# Notebook: A Helical Minibinder Against an Archaeal SufE Family Protein

The target was a SufE family protein from Archaea, which may be one domain of a longer chain. Every structure here, and every gain, loss or tie, was calculated by computer, not measured in the laboratory.

Target sequence: MALSYLKEMQEALIGLEPREMLGELIEIGKGLSQLPEELCSDDNRVSGCVSEVHIIAHLDRHGNIIYEGRADSLIVRGYLAILITALSGMKPQEIVQHAEKEVMRFTSETNITVSMIQSRANAFSNVFKKMIKLAGAL

Starting binder: MEPLTPREREALRTYRAKREKFERHVGDRRFRSPRDYDLYRAFNQARFILIILLIRRRRRRRRRRRR

The starting minibinder laid its long second helix across the target. At one end, Tyr37, Tyr40 and Arg41 faced the target strands around His58 and Ile66. In the middle, Phe48, Ile52 and Ile55 packed near the target's Tyr5, Glu8, Met9 and Ala12. At the far end, Arg58 and Arg62 formed salt bridges with target acids Glu20 and Glu24, while Arg59 reached the backbone of Ala12 and Ile14. Each mutant below was built from the incumbent, the best design so far, and compared with it.

## 1. Q45M + R59E

Mutant Q45M + R59E was annotated, by prediction, as affinity-lowering, so the starting design remained the incumbent. In helix 2, Gln45 had packed on the target's Tyr5; Met45 touched Tyr5, Glu8 and Met9. Farther along, Arg59 had hydrogen-bonded to the backbone of target Ala12 and Ile14 and packed on Leu16, whereas Glu59 held no lasting contact. The binder also adopted a different pose. Losing the hold at 59 may have outweighed the added packing at 45, though the two mutations were not separated.

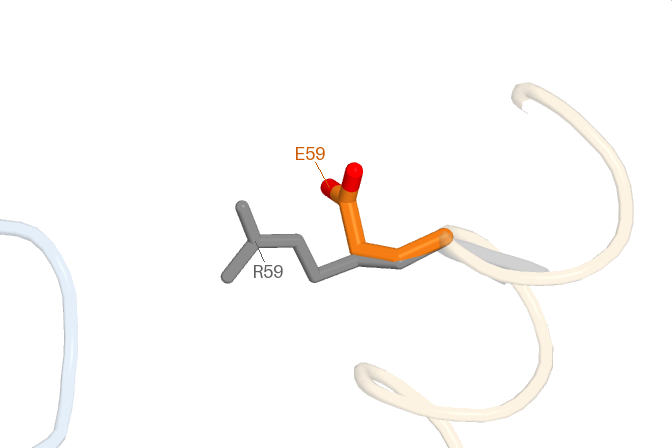
Close-up of R59E, old side chain gray and new one orange, with the old binder laid onto the new pose and no target residue (blue elsewhere) close enough to be drawn. Throughout, dashed lines are the polar contacts of just the one model drawn; the text goes by what most predictions agree on, which may be fewer bonds.

## 2. R47N + I55H

The short version for R47N + I55H: likely far worse binding, according to the prediction. The incumbent stayed. Both positions lie in helix 2. Arg47 had packed on the target's Gly31, and Ile55 had sat against Met9, Ala12 and Glu24. With Asn47 and His55 in place, the model could not settle on a trustworthy arrangement of the two proteins. Without reliable new contacts to compare, the drop could not be assigned to either mutation.

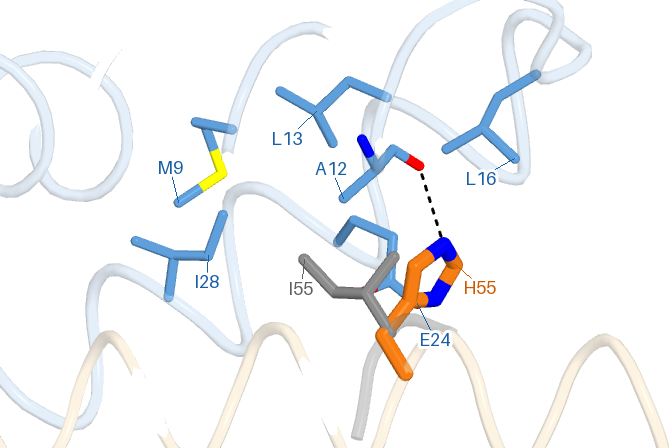
Close-up of I55H with target residues Met9, Ala12, Leu13, Leu16, Glu24 and Ile28.

## 3. F22T + R59F

Under F22T + R59F, the predicted affinity moved downward, and the incumbent was kept. Phe22, in helix 1, had only grazed the target's Ser33; Thr22 made no stable contact. Phe59 still packed on Leu16 and added Glu20 and Glu24, but the hydrogen bonds to the backbone of Ala12 and Ile14 were gone. New salt bridges joined Arg41 to target Asp60 and Arg56 to target Glu11, while Arg62 lost its packing on Glu20. A likely factor was that phenylalanine's side chain cannot hydrogen-bond as arginine's does.

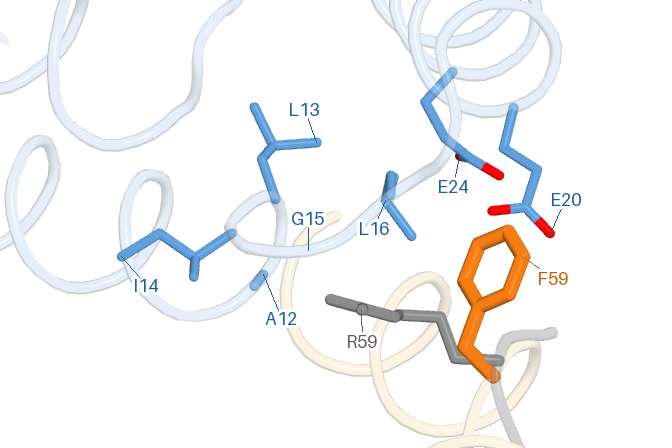
Close-up of R59F with target residues Ala12, Leu13, Ile14, Gly15, Leu16, Glu20 and Glu24.

## 4. R47Q + F48R

Mutant R47Q + F48R was annotated as affinity-enhancing by the prediction. It became the new incumbent, carrying both mutations forward. Gln47 hydrogen-bonded to the backbone of target Gly31 and packed on Thr85. Phe48 had packed on Tyr5, Met9, Ile82 and Thr85. Arg48 kept Tyr5 and Thr85, its side chain hydrogen-bonded to the backbone of Thr85, Ala86 and Ser88, and its own backbone bonded to Tyr5.

In helix 1, Tyr15 and Arg19 gained hydrogen bonds to Gly31's backbone. In exchange, Arg32 lost its salt bridge with target Glu68, and Arg30 and Tyr37 lost packing on Glu38 and His58. The gain probably reflected side chains that could both pack and hydrogen-bond, with credit shared by the pair.

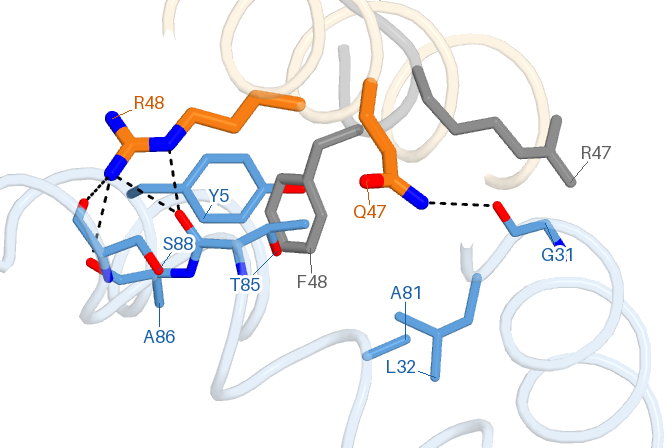
Close-up of F48R and R47Q with target residues Tyr5, Gly31, Leu32, Ala81, Thr85, Ala86 and Ser88.

## 5. Y40F + R59M

The short version for Y40F + R59M: likely worse binding, as computed. The incumbent stayed. Tyr40, in helix 2, had packed on target Ile66 and Ser88 while hydrogen-bonding to Ser88 and to Tyr67's backbone. Phe40 kept the packing but not the hydrogen bonds. Met59 likewise held Leu16 but lost the bonds to Ala12 and Ile14. Neither new side chain was suited to replacing those polar contacts, which may explain the drop; the pair left open which loss mattered more.

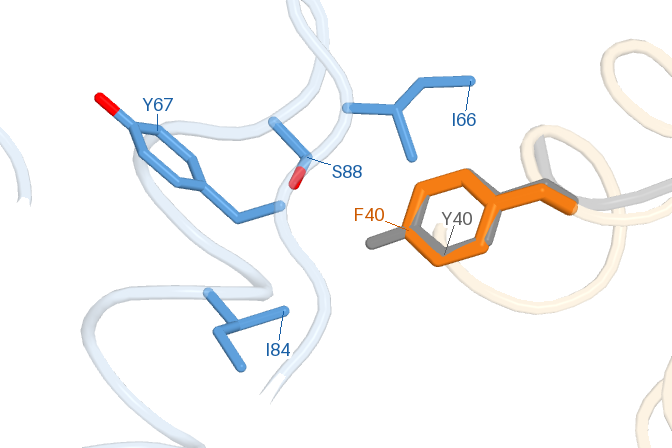
Close-up of Y40F with target residues Ile66, Tyr67, Ile84 and Ser88.

## 6. R48L + R59S

Under R48L + R59S, the predicted affinity moved sharply downward, leaving the incumbent in place. Leu48 still packed on the target's Tyr5 and Thr85, but every hydrogen bond made by Arg48 disappeared. Ser59 only brushed Ala12 and Leu16. Tyr15 and Arg19 also lost their hydrogen bonds to Gly31, despite new packing by Tyr37 on His58 and Tyr40 on Glu68. A nonpolar leucine and a short serine were plausibly poor stand-ins for two long, polar arginines.

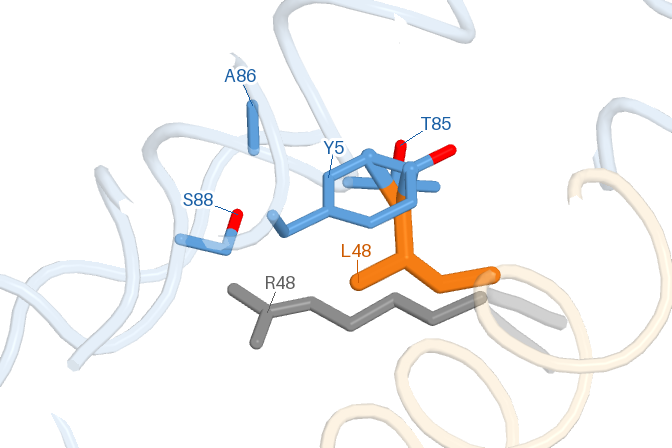
Close-up of R48L with target residues Tyr5, Thr85, Ala86 and Ser88.

## 7. E23G + F31W

Mutant E23G + F31W was annotated as affinity-lowering in the prediction, and the incumbent was retained. Glu23, in helix 1, had hydrogen-bonded to target Ser33; Gly23 had no side chain to do so. Phe31, in the loop between helices, had packed on His58, Ile66 and Glu68, but Trp31 found no steady partner. Arg32 regained its salt bridge with Glu68 and Tyr37 bonded to His58, while Arg19 lost its contacts with Gly31 and Ser33. Tryptophan is aromatic too, so its larger size may have been the difficulty at 31.

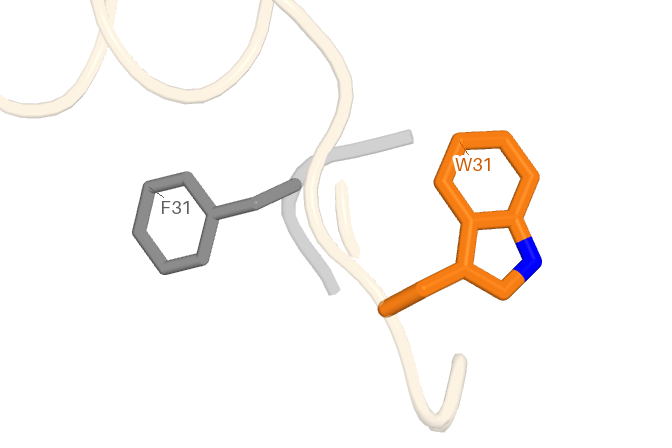
Close-up of F31W, with the old binder laid onto the new pose and no target residue close enough to be drawn.

## 8. E23D + Y40E

The short version for E23D + Y40E: likely much worse binding, by prediction. The incumbent did not change. Asp23 merely grazed target Ser33, where Glu23 had hydrogen-bonded. Glu40 packed on Ile66 and Glu68, but lost Tyr40's hydrogen bonds to Ser88 and Tyr67. Arg32 again paired with Glu68 and Tyr37 reached His58, while Tyr15 and Arg19 lost Gly31. Repulsion between the negative charges of binder Glu40 and target Glu68 probably contributed.

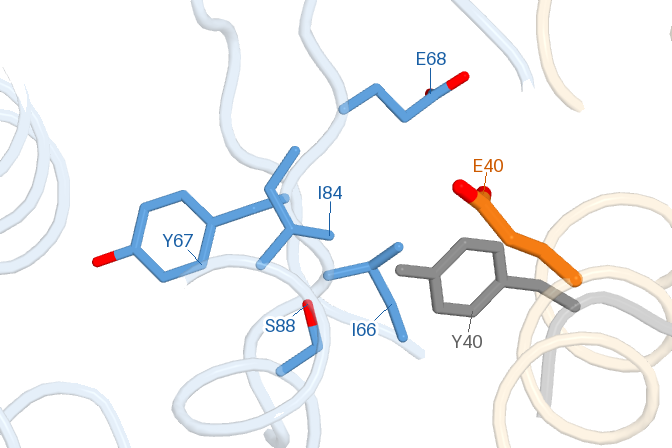
Close-up of Y40E with target residues Ile66, Tyr67, Glu68, Ile84 and Ser88.

## 9. Y37D + Y40F

Under Y37D + Y40F, the predicted affinity moved upward. Both mutations were carried forward in a new incumbent. Tyr37, near the start of helix 2, had packed on target Leu59, Asp60 and Ile66. Asp37 hydrogen-bonded to His58 and kept packing on Asp60 and Ile66. Phe40 again kept Ile66 and Ser88 without tyrosine's hydrogen bonds.

Nearby, Arg32 packed on His58 and formed a salt bridge with Glu68, and Arg19 gained a hydrogen bond to Lys30's backbone. Phe31 lost His58 and Ile66. The new polar contacts may have repaid those lost at 40, but the pair does not show that Y40F helped by itself.

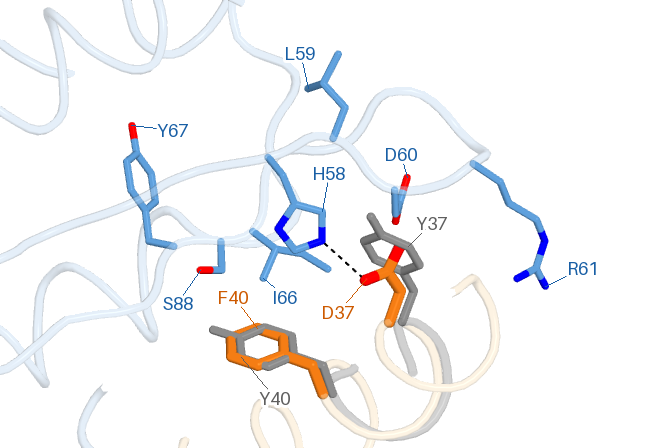
Close-up of Y37D and Y40F with target residues His58, Leu59, Asp60, Arg61, Ile66, Tyr67 and Ser88.

## 10. R48V + R58E

Mutant R48V + R58E was annotated, again by prediction, as strongly affinity-lowering. The incumbent held. Val48 packed on target Tyr5 and Thr85 but made none of Arg48's hydrogen bonds. Arg58 had packed on Glu24 and Glu27 and formed a salt bridge with Glu24; Glu58 instead faced Glu20 and Glu24 with the same charge. Arg56 also lost its salt bridge with Glu8. Charge repulsion at 58 was a likely contributor, alongside the losses at 48.

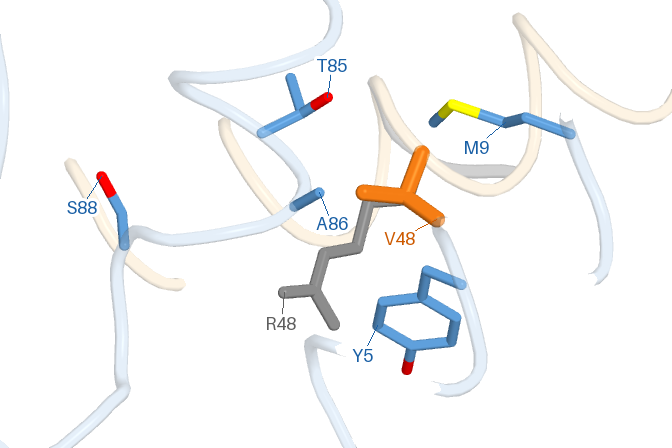
Close-up of R48V with target residues Tyr5, Met9, Thr85, Ala86 and Ser88.

## 11. D28G + I52L

The short version for D28G + I52L: likely no change in predicted binding. The incumbent was kept. Asp28, in the loop, had packed on target Pro36 but lay near like-charged Glu38; Gly28 just touched Leu39. In helix 2, Leu52 preserved Ile52's packing on Tyr5, Glu8 and Met9. Arg19 lost its bond to Lys30. Isoleucine and leucine are similar in size and both nonpolar, which fits the preserved contacts at 52.

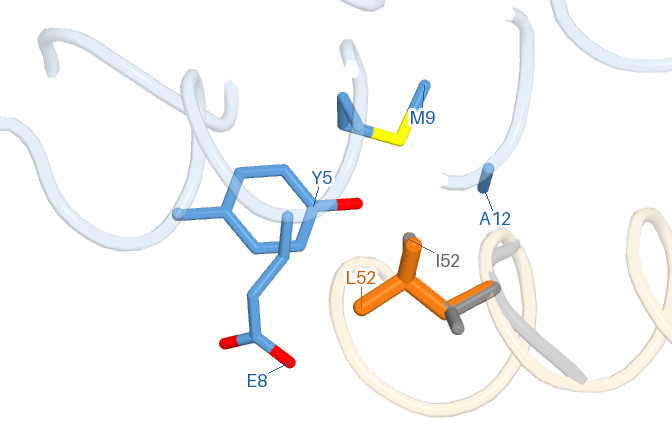
Close-up of I52L with target residues Tyr5, Glu8, Met9 and Ala12.

## 12. R48L + R59F

Under R48L + R59F, the predicted affinity moved far downward, and the incumbent remained. Leu48 kept only its packing on target Tyr5 and Thr85. Phe59 packed on Leu16, Glu20 and Glu24, without Arg59's hydrogen bonds to Ala12 and Ile14. The pose shifted, and Tyr15 and Arg19 lost bonds to the backbone of the Gly31 region. A new Arg56 salt bridge with Glu11 did not rescue the design. Nonpolar packing apparently could not replace the arginines' polar contacts.

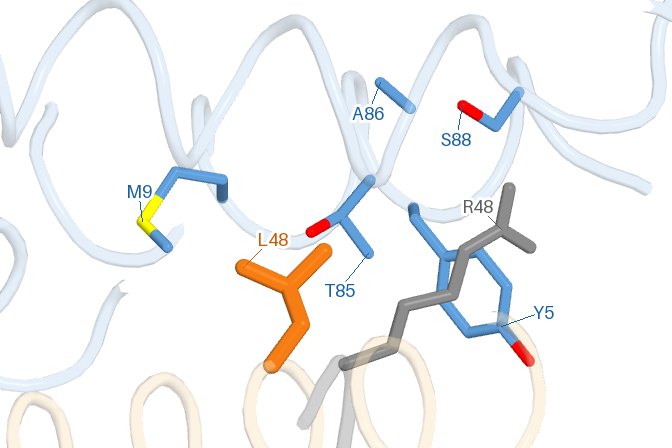
Close-up of R48L with target residues Tyr5, Met9, Thr85, Ala86 and Ser88.

## 13. R30K + R41V

Mutant R30K + R41V was annotated as affinity-preserving, on the computed evidence. The incumbent stayed. Lys30, in the loop, packed on target Leu39 just as Arg30 had. In helix 2, Arg41 had formed a salt bridge with Asp60 while lying near like-charged Arg61; Val41 scarcely met Asp60. Removing both an attraction and a repulsion may have roughly balanced out.

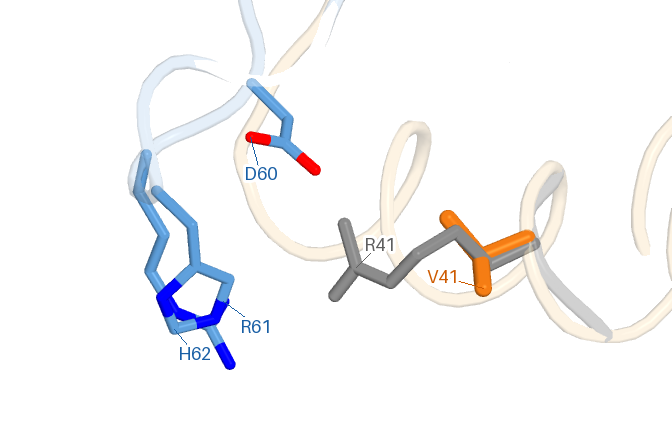
Close-up of R41V with target residues Asp60, Arg61 and His62.

## 14. R32E + I55M

The short version for R32E + I55M: likely far worse binding, the prediction indicated. The incumbent was unchanged. Arg32, in the loop, had packed on target His58 and formed a salt bridge with Glu68. Ile55 had packed on Ala12, Leu13 and Glu24. The modelled complex was too uncertain to assign contacts to Glu32 or Met55. Reversing the charge opposite Glu68 was a plausible source of trouble, but a contribution from Met55 could not be excluded.

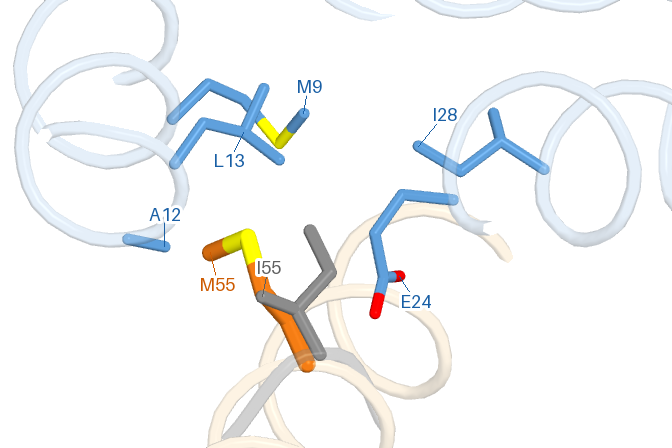
Close-up of I55M, the mutant laid onto the earlier design's pose, with target residues Met9, Ala12, Leu13, Glu24 and Ile28.

## 15. R30D + D37F

Under R30D + D37F, the predicted affinity moved downward, so the incumbent was kept. Asp30 retained packing on target Leu39 and hydrogen-bonded to His58, but approached like-charged Glu68. Phe37 packed on His58, Asp60 and Ile66 without Asp37's hydrogen bond to His58. Phe31 regained packing on His58, Ile66 and Glu68, while Tyr15 and Arg19 lost their bonds around Gly31. The added aromatic packing apparently did not make up for the polar losses.

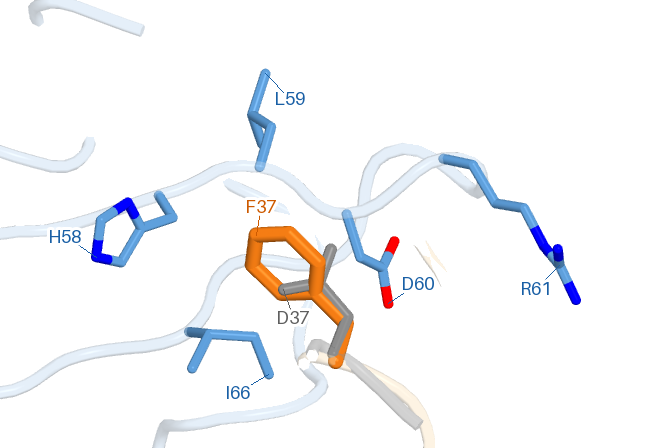
Close-up of D37F with target residues His58, Leu59, Asp60, Arg61 and Ile66.

## 16. F43K + R48E

Mutant F43K + R48E was annotated as strongly affinity-lowering, also a prediction. The incumbent stayed in place. In helix 2, Phe43 had packed on target Ser33; Lys43 hydrogen-bonded to it. Glu48 packed on Tyr5 and Thr85 but lost Arg48's bonds to Tyr5, Thr85, Ala86 and Ser88. Tyr15 and Arg19 again lost their backbone bonds. Glutamate is polar but shorter than arginine and oppositely charged, so polarity alone was probably insufficient at 48.

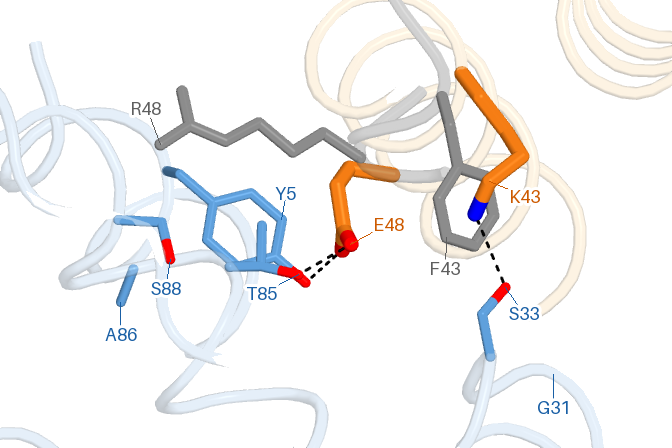
Close-up of R48E and F43K with target residues Tyr5, Gly31, Ser33, Thr85, Ala86 and Ser88.

## The best design

The overall best was the mutant from entry 9, carrying R47Q, F48R, Y37D and Y40F. Its predicted binding was far better than the starting design's, with a confidently modelled interface.

Final binder: MEPLTPREREALRTYRAKREKFERHVGDRRFRSPRDDDLFRAFNQAQRILIILLIRRRRRRRRRRRR

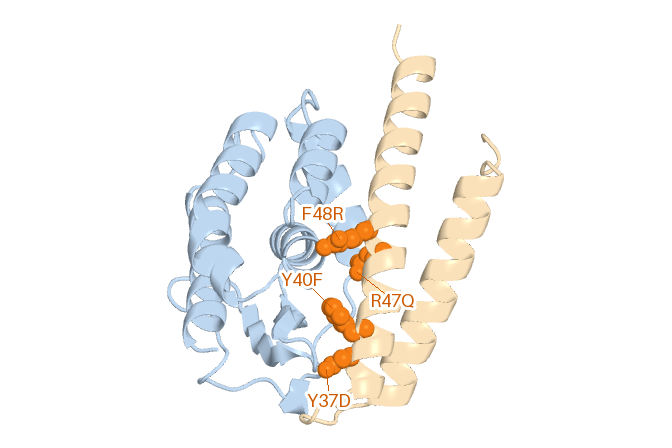
The whole final complex, target pale blue and binder pale orange, with the side chains that differ from the start as orange spheres.

## What this target wants from a binder

The predictions favor a helix that combines nonpolar packing with well-placed polar side chains. Near the target's Tyr5 and Thr85–Ser88, position 48 favored arginine: leucine, valine and glutamate all kept some packing but lost its hydrogen bonds, and every mutant containing them fell far behind. Beside it, glutamine at 47 suited Gly31 and Thr85, though its gain arrived together with Arg48.

Position 59 also favored arginine, which reached the backbone of Ala12 and Ile14 and packed on Leu16. Glutamate, phenylalanine, methionine and serine each lost those hydrogen bonds in poorer mutants, always alongside a second mutation. Between these sites, nonpolar side chains at 52 and 55 suited the surface around Met9 and Ala12. Leucine was tolerated at 52; histidine and methionine at 55 appeared only in failed pairs, so their individual effects remain uncertain.

Near the acidic patch of Glu20, Glu24 and Glu27, positive side chains at 58 and 62 are the sensible choice, and a negative one at 58 is best avoided. The same caution applies at 32 and 40, which lie near Glu68. At 37, aspartate's contact with His58 looked useful, while phenylalanine at 40 was acceptable in that setting. Because the mutations came in pairs, these preferences are best treated as hypotheses to test one at a time.